A proline set between two cysteines marks this site on the ubiquinol-cytochrome c reductase iron-sulfur subunit from Leptolyngbyaceae. The starting design, an 83-residue minibinder, rests against that proline's loop and pairs one of its strands with a nearby strand of the target. All structures and effects on binding described here are computed estimates, untested by experiment.

Target sequence: MNRRRLLVWLGWGSVGAWLSGIASLLTGCAPKSGEDAEGFARFVNLAVLDESGFILQDFFAKDPVIVVRDPADKNVIHAVNALCTHQQCLVNWQQDKAVFVCPCHGSTFAPDGKYLQGPAKAALQTFPTKIHEDDVWVKAD

Starting design: DRIEEKLKKLLEYEDITIDKEERDEKGYAYVRVYSDGKRYAILRAPLENRKKLKEIAKELEKEGYFVTEYVRLEDGLYAPLKD

A model of the two together, with the target as the first chain:
């Protein structure tokens, strides 16, 4: 009774919803550099990633970021810090072996950045990913 | 650096340059050749000459260098070099 009509009457806060919309505009100062509200930024078109096998961006974040589709689970996209945890050489993706390889001392990492072998002895930093409107988006803090 | 001297001998062919800075981001193929740690040289050739560049990359790998082959799609964006 009162609660439902009170909500419809407080939904007269449609004005409040409109004001909330305005407040969102006022508090929705543009995210940094094309980021959404959660901190995700567009990385690359999904078809371009799939045609290439990997994509690396030098300036996407503080450190270079490399992105691959998981070879075992095509619904999964991995984004990792491209700097090897040993001495910060840029890793390379070996499509046929499904590993990242550090060229400096041969450390290898799984598609999800997990350490496999070599002197690095630590996993690559990882970043959340999502697919939105046929693009890969990455959250690199 | 020692890698640059090695490359000068291998690169007496036309159309392949050793870059220190990249200025043209499209229409070229690139090979990074790592000498030690973080040190590397960049070989650049027009994309139509990518087969010649790939042959040099294979020769460098046979000599024990680690190499990566790539194209620049736009500033700061890299993809693997395709056939």

Each variant makes one replacement in the binder and is compared with the working design, the best so far.

Would methionine in place of Ala79, a fifth-strand residue that grazes the target's Ser52, Phe54 and Ile55, likely compromise the binder's hold? Yes, the predicted loss is large, and Ala79 stays. The variant has no reliable bound position, so its contacts cannot be read. A long side chain probably finds too little room here.

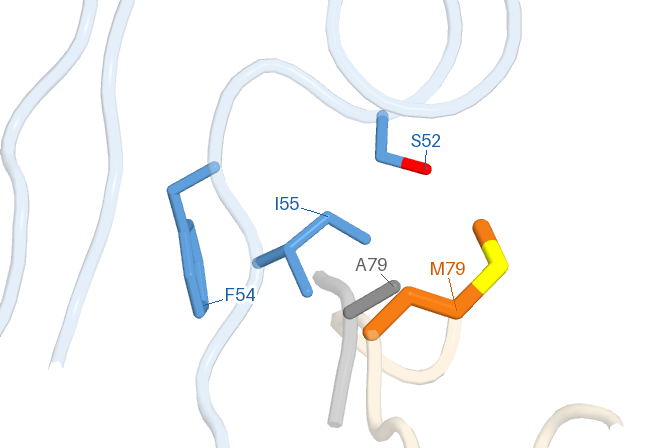
Methionine in place of Ala79 near the target's Ser52, Phe54 and Ile55, with the old side chain gray, the new one orange and target residues blue. Dashes in these pictures mark polar contacts in a single prediction; the text follows the consensus of the predictions, so the two can differ.

Does methionine in place of Phe66, a loop residue lying against the target's Val101 and Pro103, reduce the hold? No, the predicted hold becomes much firmer, and this variant becomes the working design. Met66 touches only Pro103. Elsewhere, the binder's Arg72 gains a salt bridge to the target's Asp58, while Gly76 loses its backbone hydrogen bond to that residue. A flexible side chain may let the binder settle better than a rigid ring does.

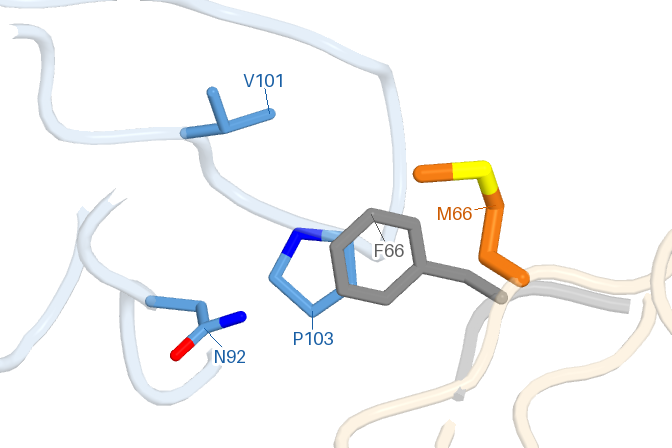
Methionine in place of Phe66, with the target's Asn92, Val101 and Pro103.

The binder's Tyr78, in the fifth strand, pairs its backbone with the target's Leu56 and presses against Leu56 and Asp58. Does a variant with serine in its place bind more tightly? Yes, binding is predicted to tighten, and Ser78 joins Met66 in the working design. Serine keeps both interactions with Leu56 and gives up Asp58, whose backbone bond to the binder's Gly76 returns. Removing the ring may let the strands pair more fully.

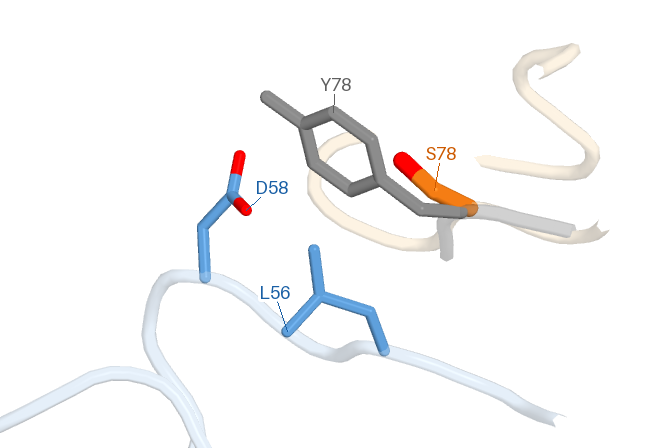
Serine in place of Tyr78, with the target's Leu56 and Asp58.

Would isoleucine in place of Val71, a fourth-strand residue with no lasting target contact, likely compromise the hold? Unlikely; the predicted hold is about the same, and valine is kept. Isoleucine makes no lasting contact either, so its extra carbon seems to matter little.

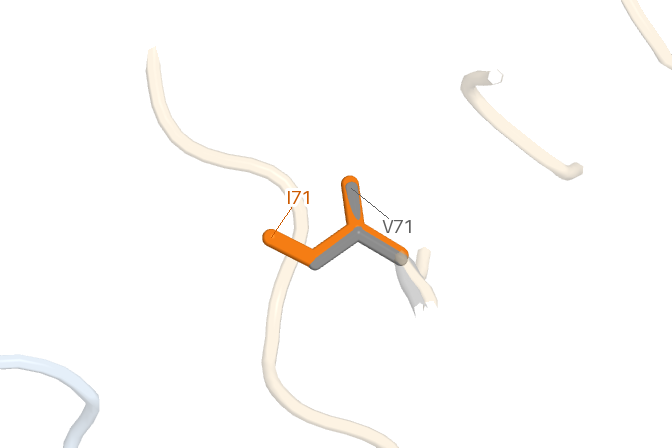
Isoleucine in place of Val71, with no target residue near enough to draw.

Does valine in place of Pro80, which sits in the fifth strand against the target's Ser52 and Phe54, reduce the hold? Yes, the modeled hold falls sharply, so proline remains. Valine still touches Phe54 but trades packing on Ser52 for a hydrogen bond from its backbone. The binder's Lys82 loses its bond to the Ser52 backbone, while Thr68 reaches the target's Pro103. Proline's rigid ring may set a local shape worth more than these gains.

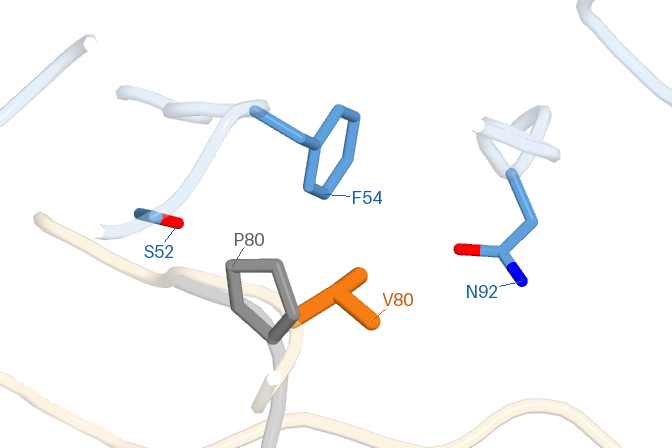
Valine in place of Pro80, with the target's Ser52, Phe54 and Asn92.

The binder's Gly76, in a loop, bonds backbone to backbone with the target's Asp58. Does aspartate in its place give tighter binding? No; predicted binding is far weaker, and the variant is dropped. The backbone bond survives and Asp76 touches the target's Phe59, but the binder shifts. The new carboxylate sits close to that of Asp58, so repulsion is a likely cause.

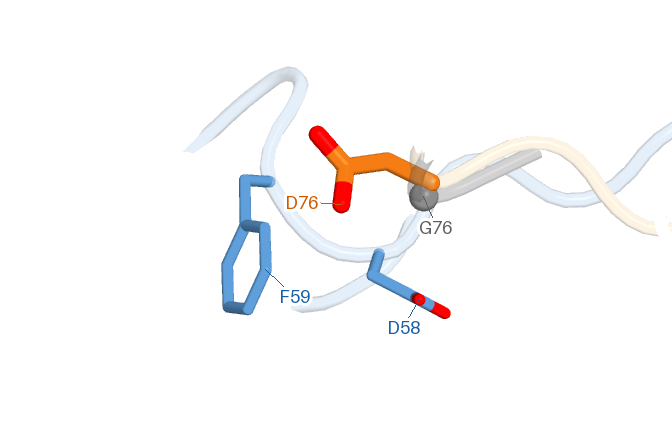
Aspartate in place of Gly76, with the target's Asp58 and Phe59.

Would methionine in place of Thr68, which meets the target's Asn92 from the fourth strand, likely compromise the hold? Yes, severely by prediction, so threonine stays. Methionine reaches the target's Phe54 as well as Asn92, but the binder moves and its Lys82 loses both packing and a hydrogen bond at the target's Ser52. The longer side chain may push the partners out of alignment.

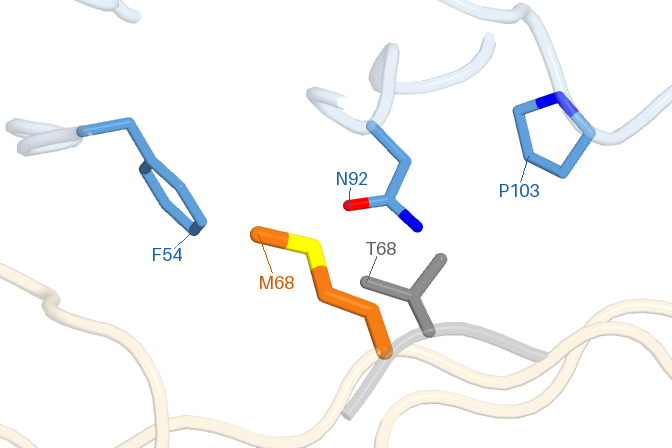
Methionine in place of Thr68, with the target's Phe54, Asn92 and Pro103.

Does serine in place of Ala79, the light contact with the target's Ser52, Phe54 and Ile55, reduce the hold? Yes, the computed hold is reduced, and alanine is retained. Serine brushes the same three residues, while the binder's Ser78 stops packing against the target's Leu56. Together with the methionine variant, this suggests a tight space that suits a small, nonpolar group.

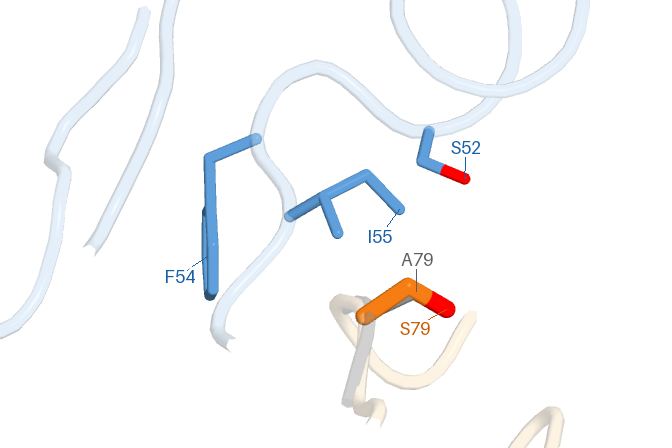
Serine in place of Ala79, with the target's Ser52, Phe54 and Ile55.

The binder ends in Asp83, which has no stable contact with the target. Does glutamine in its place give tighter binding? No, predicted binding is essentially unchanged, and aspartate stays. Glutamine is equally unengaged, so the charge of this side chain appears unimportant.

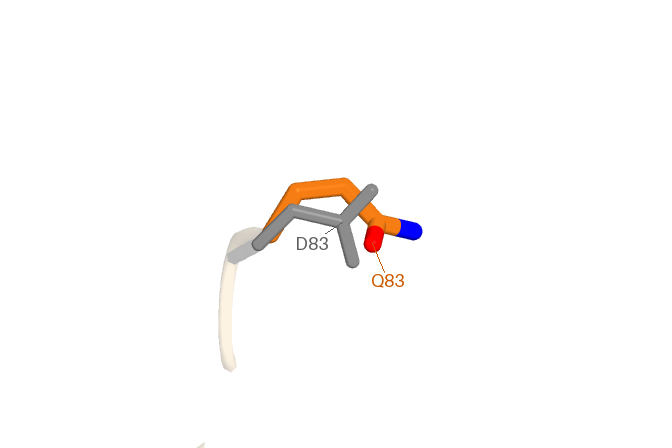
Glutamine in place of Asp83, with no target residue near enough to draw.

Would tyrosine in place of Asp24, a loop residue without regular target contact, likely compromise the hold? Unlikely; the hold is predicted to tighten, and Tyr24 enters the working design. Its ring lies against the target's Asp58 and Phe59. The binder's Thr68 also gains the target's Pro103, though Ser78 stops packing on Leu56 and Lys82 loses its bond to the Ser52 backbone. The benefit plausibly comes from covering new surface, and perhaps from removing a negative charge near Asp58.

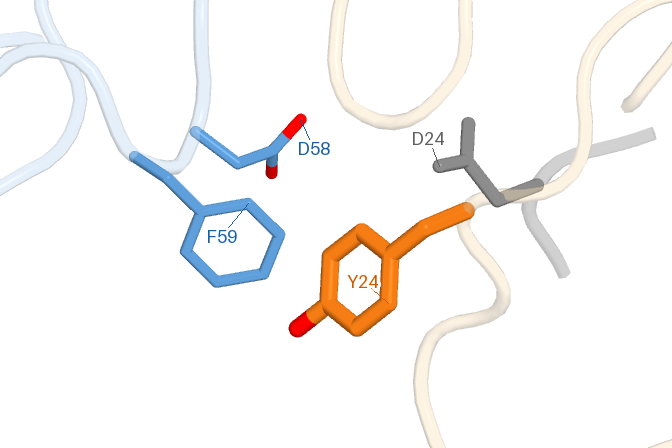
Tyrosine in place of Asp24, with the target's Asp58 and Phe59.

Does phenylalanine in place of Tyr24, now resting on the target's Asp58 and Phe59, reduce the hold? No, the modeled hold is about equal, and tyrosine is kept. Phenylalanine covers the same two residues, which suggests that the ring does the work and the hydroxyl is dispensable.

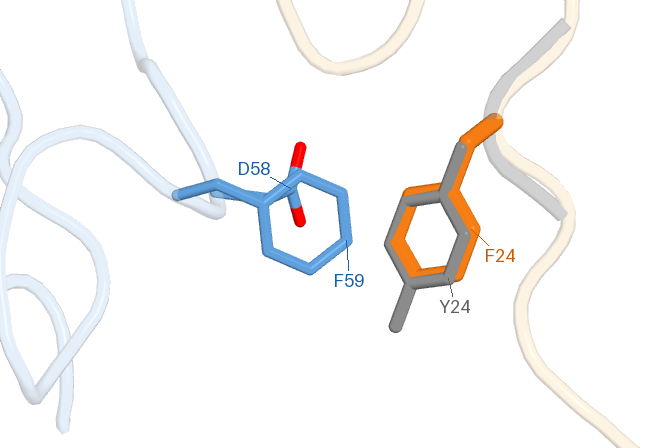
Phenylalanine in place of Tyr24, with the target's Asp58 and Phe59.

The binder's Leu77, in the fifth strand, lies against the target's Ile55 and Gln57. Does aspartate in its place give tighter binding? No; binding is predicted to be much weaker, so leucine remains. Aspartate touches both residues and hydrogen bonds to Gln57, and the binder's Ser78 regains its packing on Leu56. However, Gly76 loses its backbone bond to the target's Asp58, and Thr68 leaves Pro103. One new hydrogen bond probably cannot repay the cost of placing a charge against nonpolar Ile55.

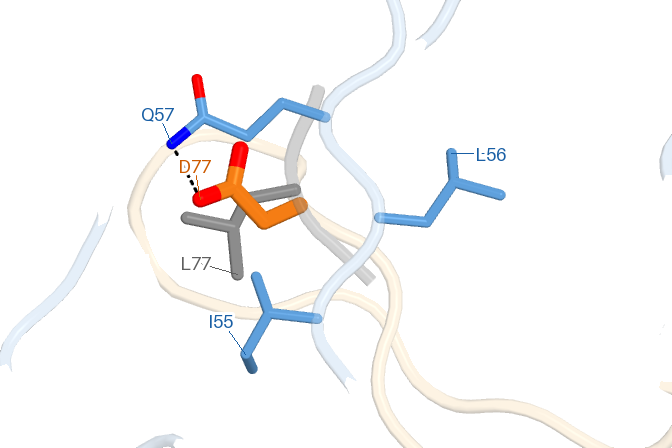
Aspartate in place of Leu77, with the target's Ile55, Leu56 and Gln57.

Would aspartate in place of Lys82, a tail residue that now only skims the target's Glu51 and Ser52, likely compromise the hold? Unlikely; the computed hold stays about the same, and lysine is retained. Aspartate makes no lasting contact. Tolerance of a reversed charge suggests that the tail contributes little at this stage.

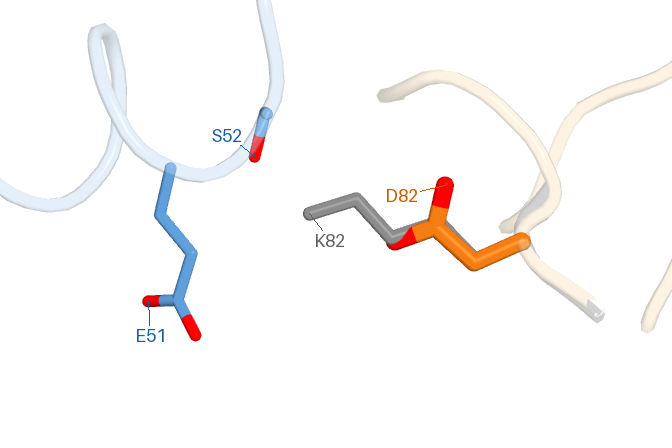
Aspartate in place of Lys82, with the target's Glu51 and Ser52.

Does glutamine in place of Gly37, a loop residue just within reach of the target's Gln87, Cys89, Cys104 and His105, reduce the hold? Yes, greatly by prediction, and glycine stays. Glutamine packs against Gln87 and His105. The binder's Tyr24 gains a hydrogen bond to the target's Asp58 and Tyr34 reaches Cys89, while Thr68 loses Pro103. These mostly added contacts do not explain the drop; the loop may need glycine's small size or backbone freedom.

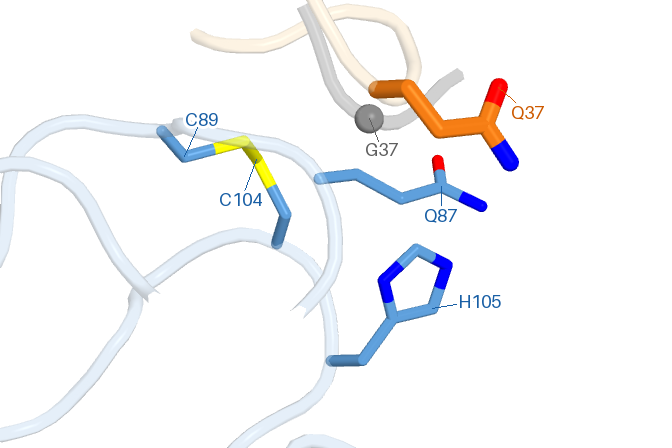
Glutamine in place of Gly37, with the old binder laid onto the new pose beside the target's Gln87, Cys89, Cys104 and His105.

The binder's Tyr34, in the second strand, covers the target's Pro103 and Cys104. Does histidine in its place give tighter binding? No; modeled binding is far weaker, and tyrosine is kept. Histidine touches only Pro103. The binder's Lys38 reaches the target's Gln87, but Thr68 leaves Pro103, Tyr24 leaves Asp58, and the binder's Glu22 comes close to that like-charged aspartate. A smaller, more polar ring probably anchors this loop less well.

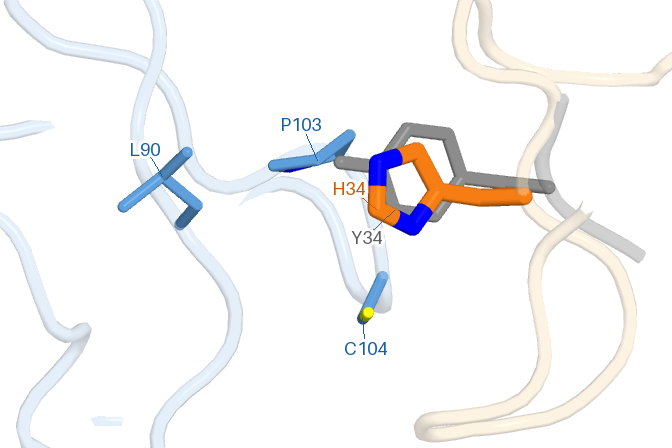
Histidine in place of Tyr34, with the target's Leu90, Pro103 and Cys104.

Would isoleucine in place of Arg32, a second-strand residue lightly touching the target's Leu90, likely compromise the hold? Yes, the expected loss is large, so arginine remains. Isoleucine has no stable target contact, and the binder's Tyr24 comes away from the target's Asp58 and Phe59, although Ser78 and Lys82 recover their contacts with Leu56 and Ser52. Arginine may act indirectly, helping to position the Tyr24 loop.

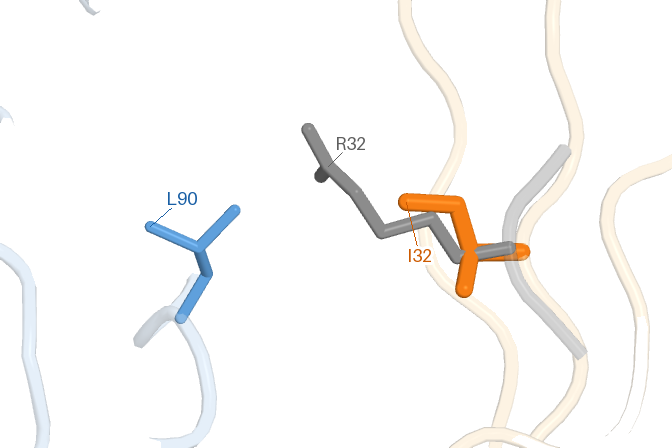
Isoleucine in place of Arg32, with the target's Leu90.

Does threonine in place of Arg39, a third-strand residue that brushes the target's Cys104, reduce the hold? Yes, the predicted hold is reduced, and the variant is set aside. Threonine loses that touch, but so faint a contact hardly explains the result.

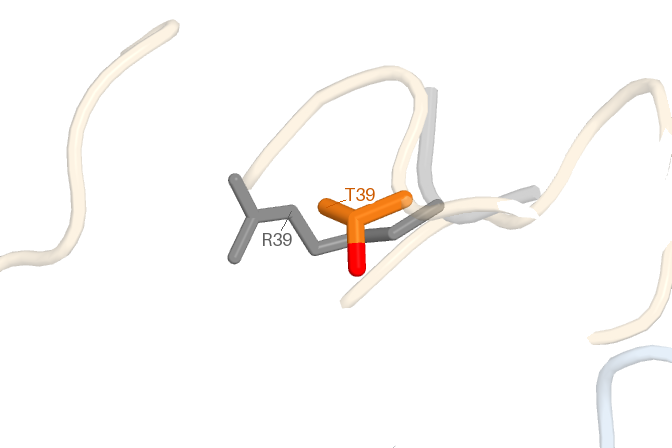
Threonine in place of Arg39, with no target residue near enough to draw.

Does glutamate in place of Pro80, still resting on the target's Ser52 and Phe54, give tighter binding? No; predicted binding is weaker, and proline stays. Glutamate keeps Phe54 and forms a backbone-to-backbone hydrogen bond with Ser52, but no longer packs against it. Valine made a similar trade, so proline's shape and rigidity seem more valuable than the extra bond.

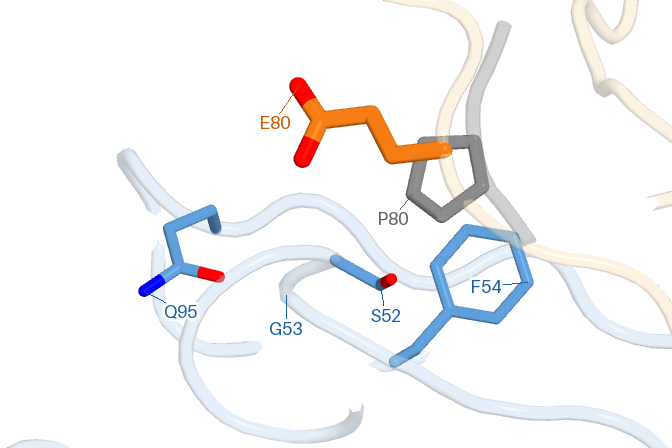
Glutamate in place of Pro80, with the target's Ser52, Gly53, Phe54 and Gln95.

The best design overall carries Tyr24, Met66 and Ser78. It is predicted to bind far better than the starting design, and its interface is modeled with confidence.

Final design: DRIEEKLKKLLEYEDITIDKEERYEKGYAYVRVYSDGKRYAILRAPLENRKKLKEIAKELEKEGYMVTEYVRLEDGLSAPLKD

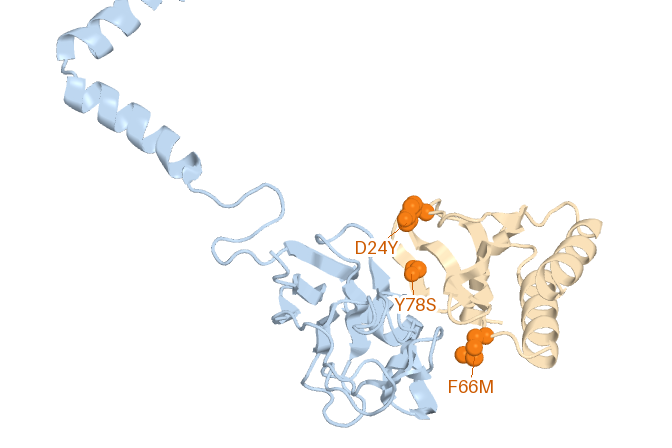
The final complex, with the target pale blue, the binder pale orange and side chains that differ from the start as orange spheres.

For this target, the predictions favor a closely paired strand, with the binder's Gly76 and Ser78 bonding backbone to backbone with the target's Asp58 and Leu56. Along that stretch of the binder, they favor nonpolar leucine at 77 against the target's Ile55 and Gln57, a small side chain at 78, alanine at 79, and proline at 80 against Ser52 and Phe54. The target's Asp58 suits a positive partner such as Arg72, and with Phe59 it offers a surface for tyrosine or phenylalanine at binder position 24.

Around the target's Pro103, the predictions favor a tyrosine ring at binder position 34, flexible methionine at 66 and compact threonine at 68, which also meets the target's Asn92. They also favor keeping the binder's Arg32, Gly37 and Arg39, despite their faint contacts, while positions 71, 82 and 83 tolerate the replacements tried. They weigh against negative charge at 76 or 77, long side chains at 37, 68 or 79, and giving up a good fit for one more hydrogen bond.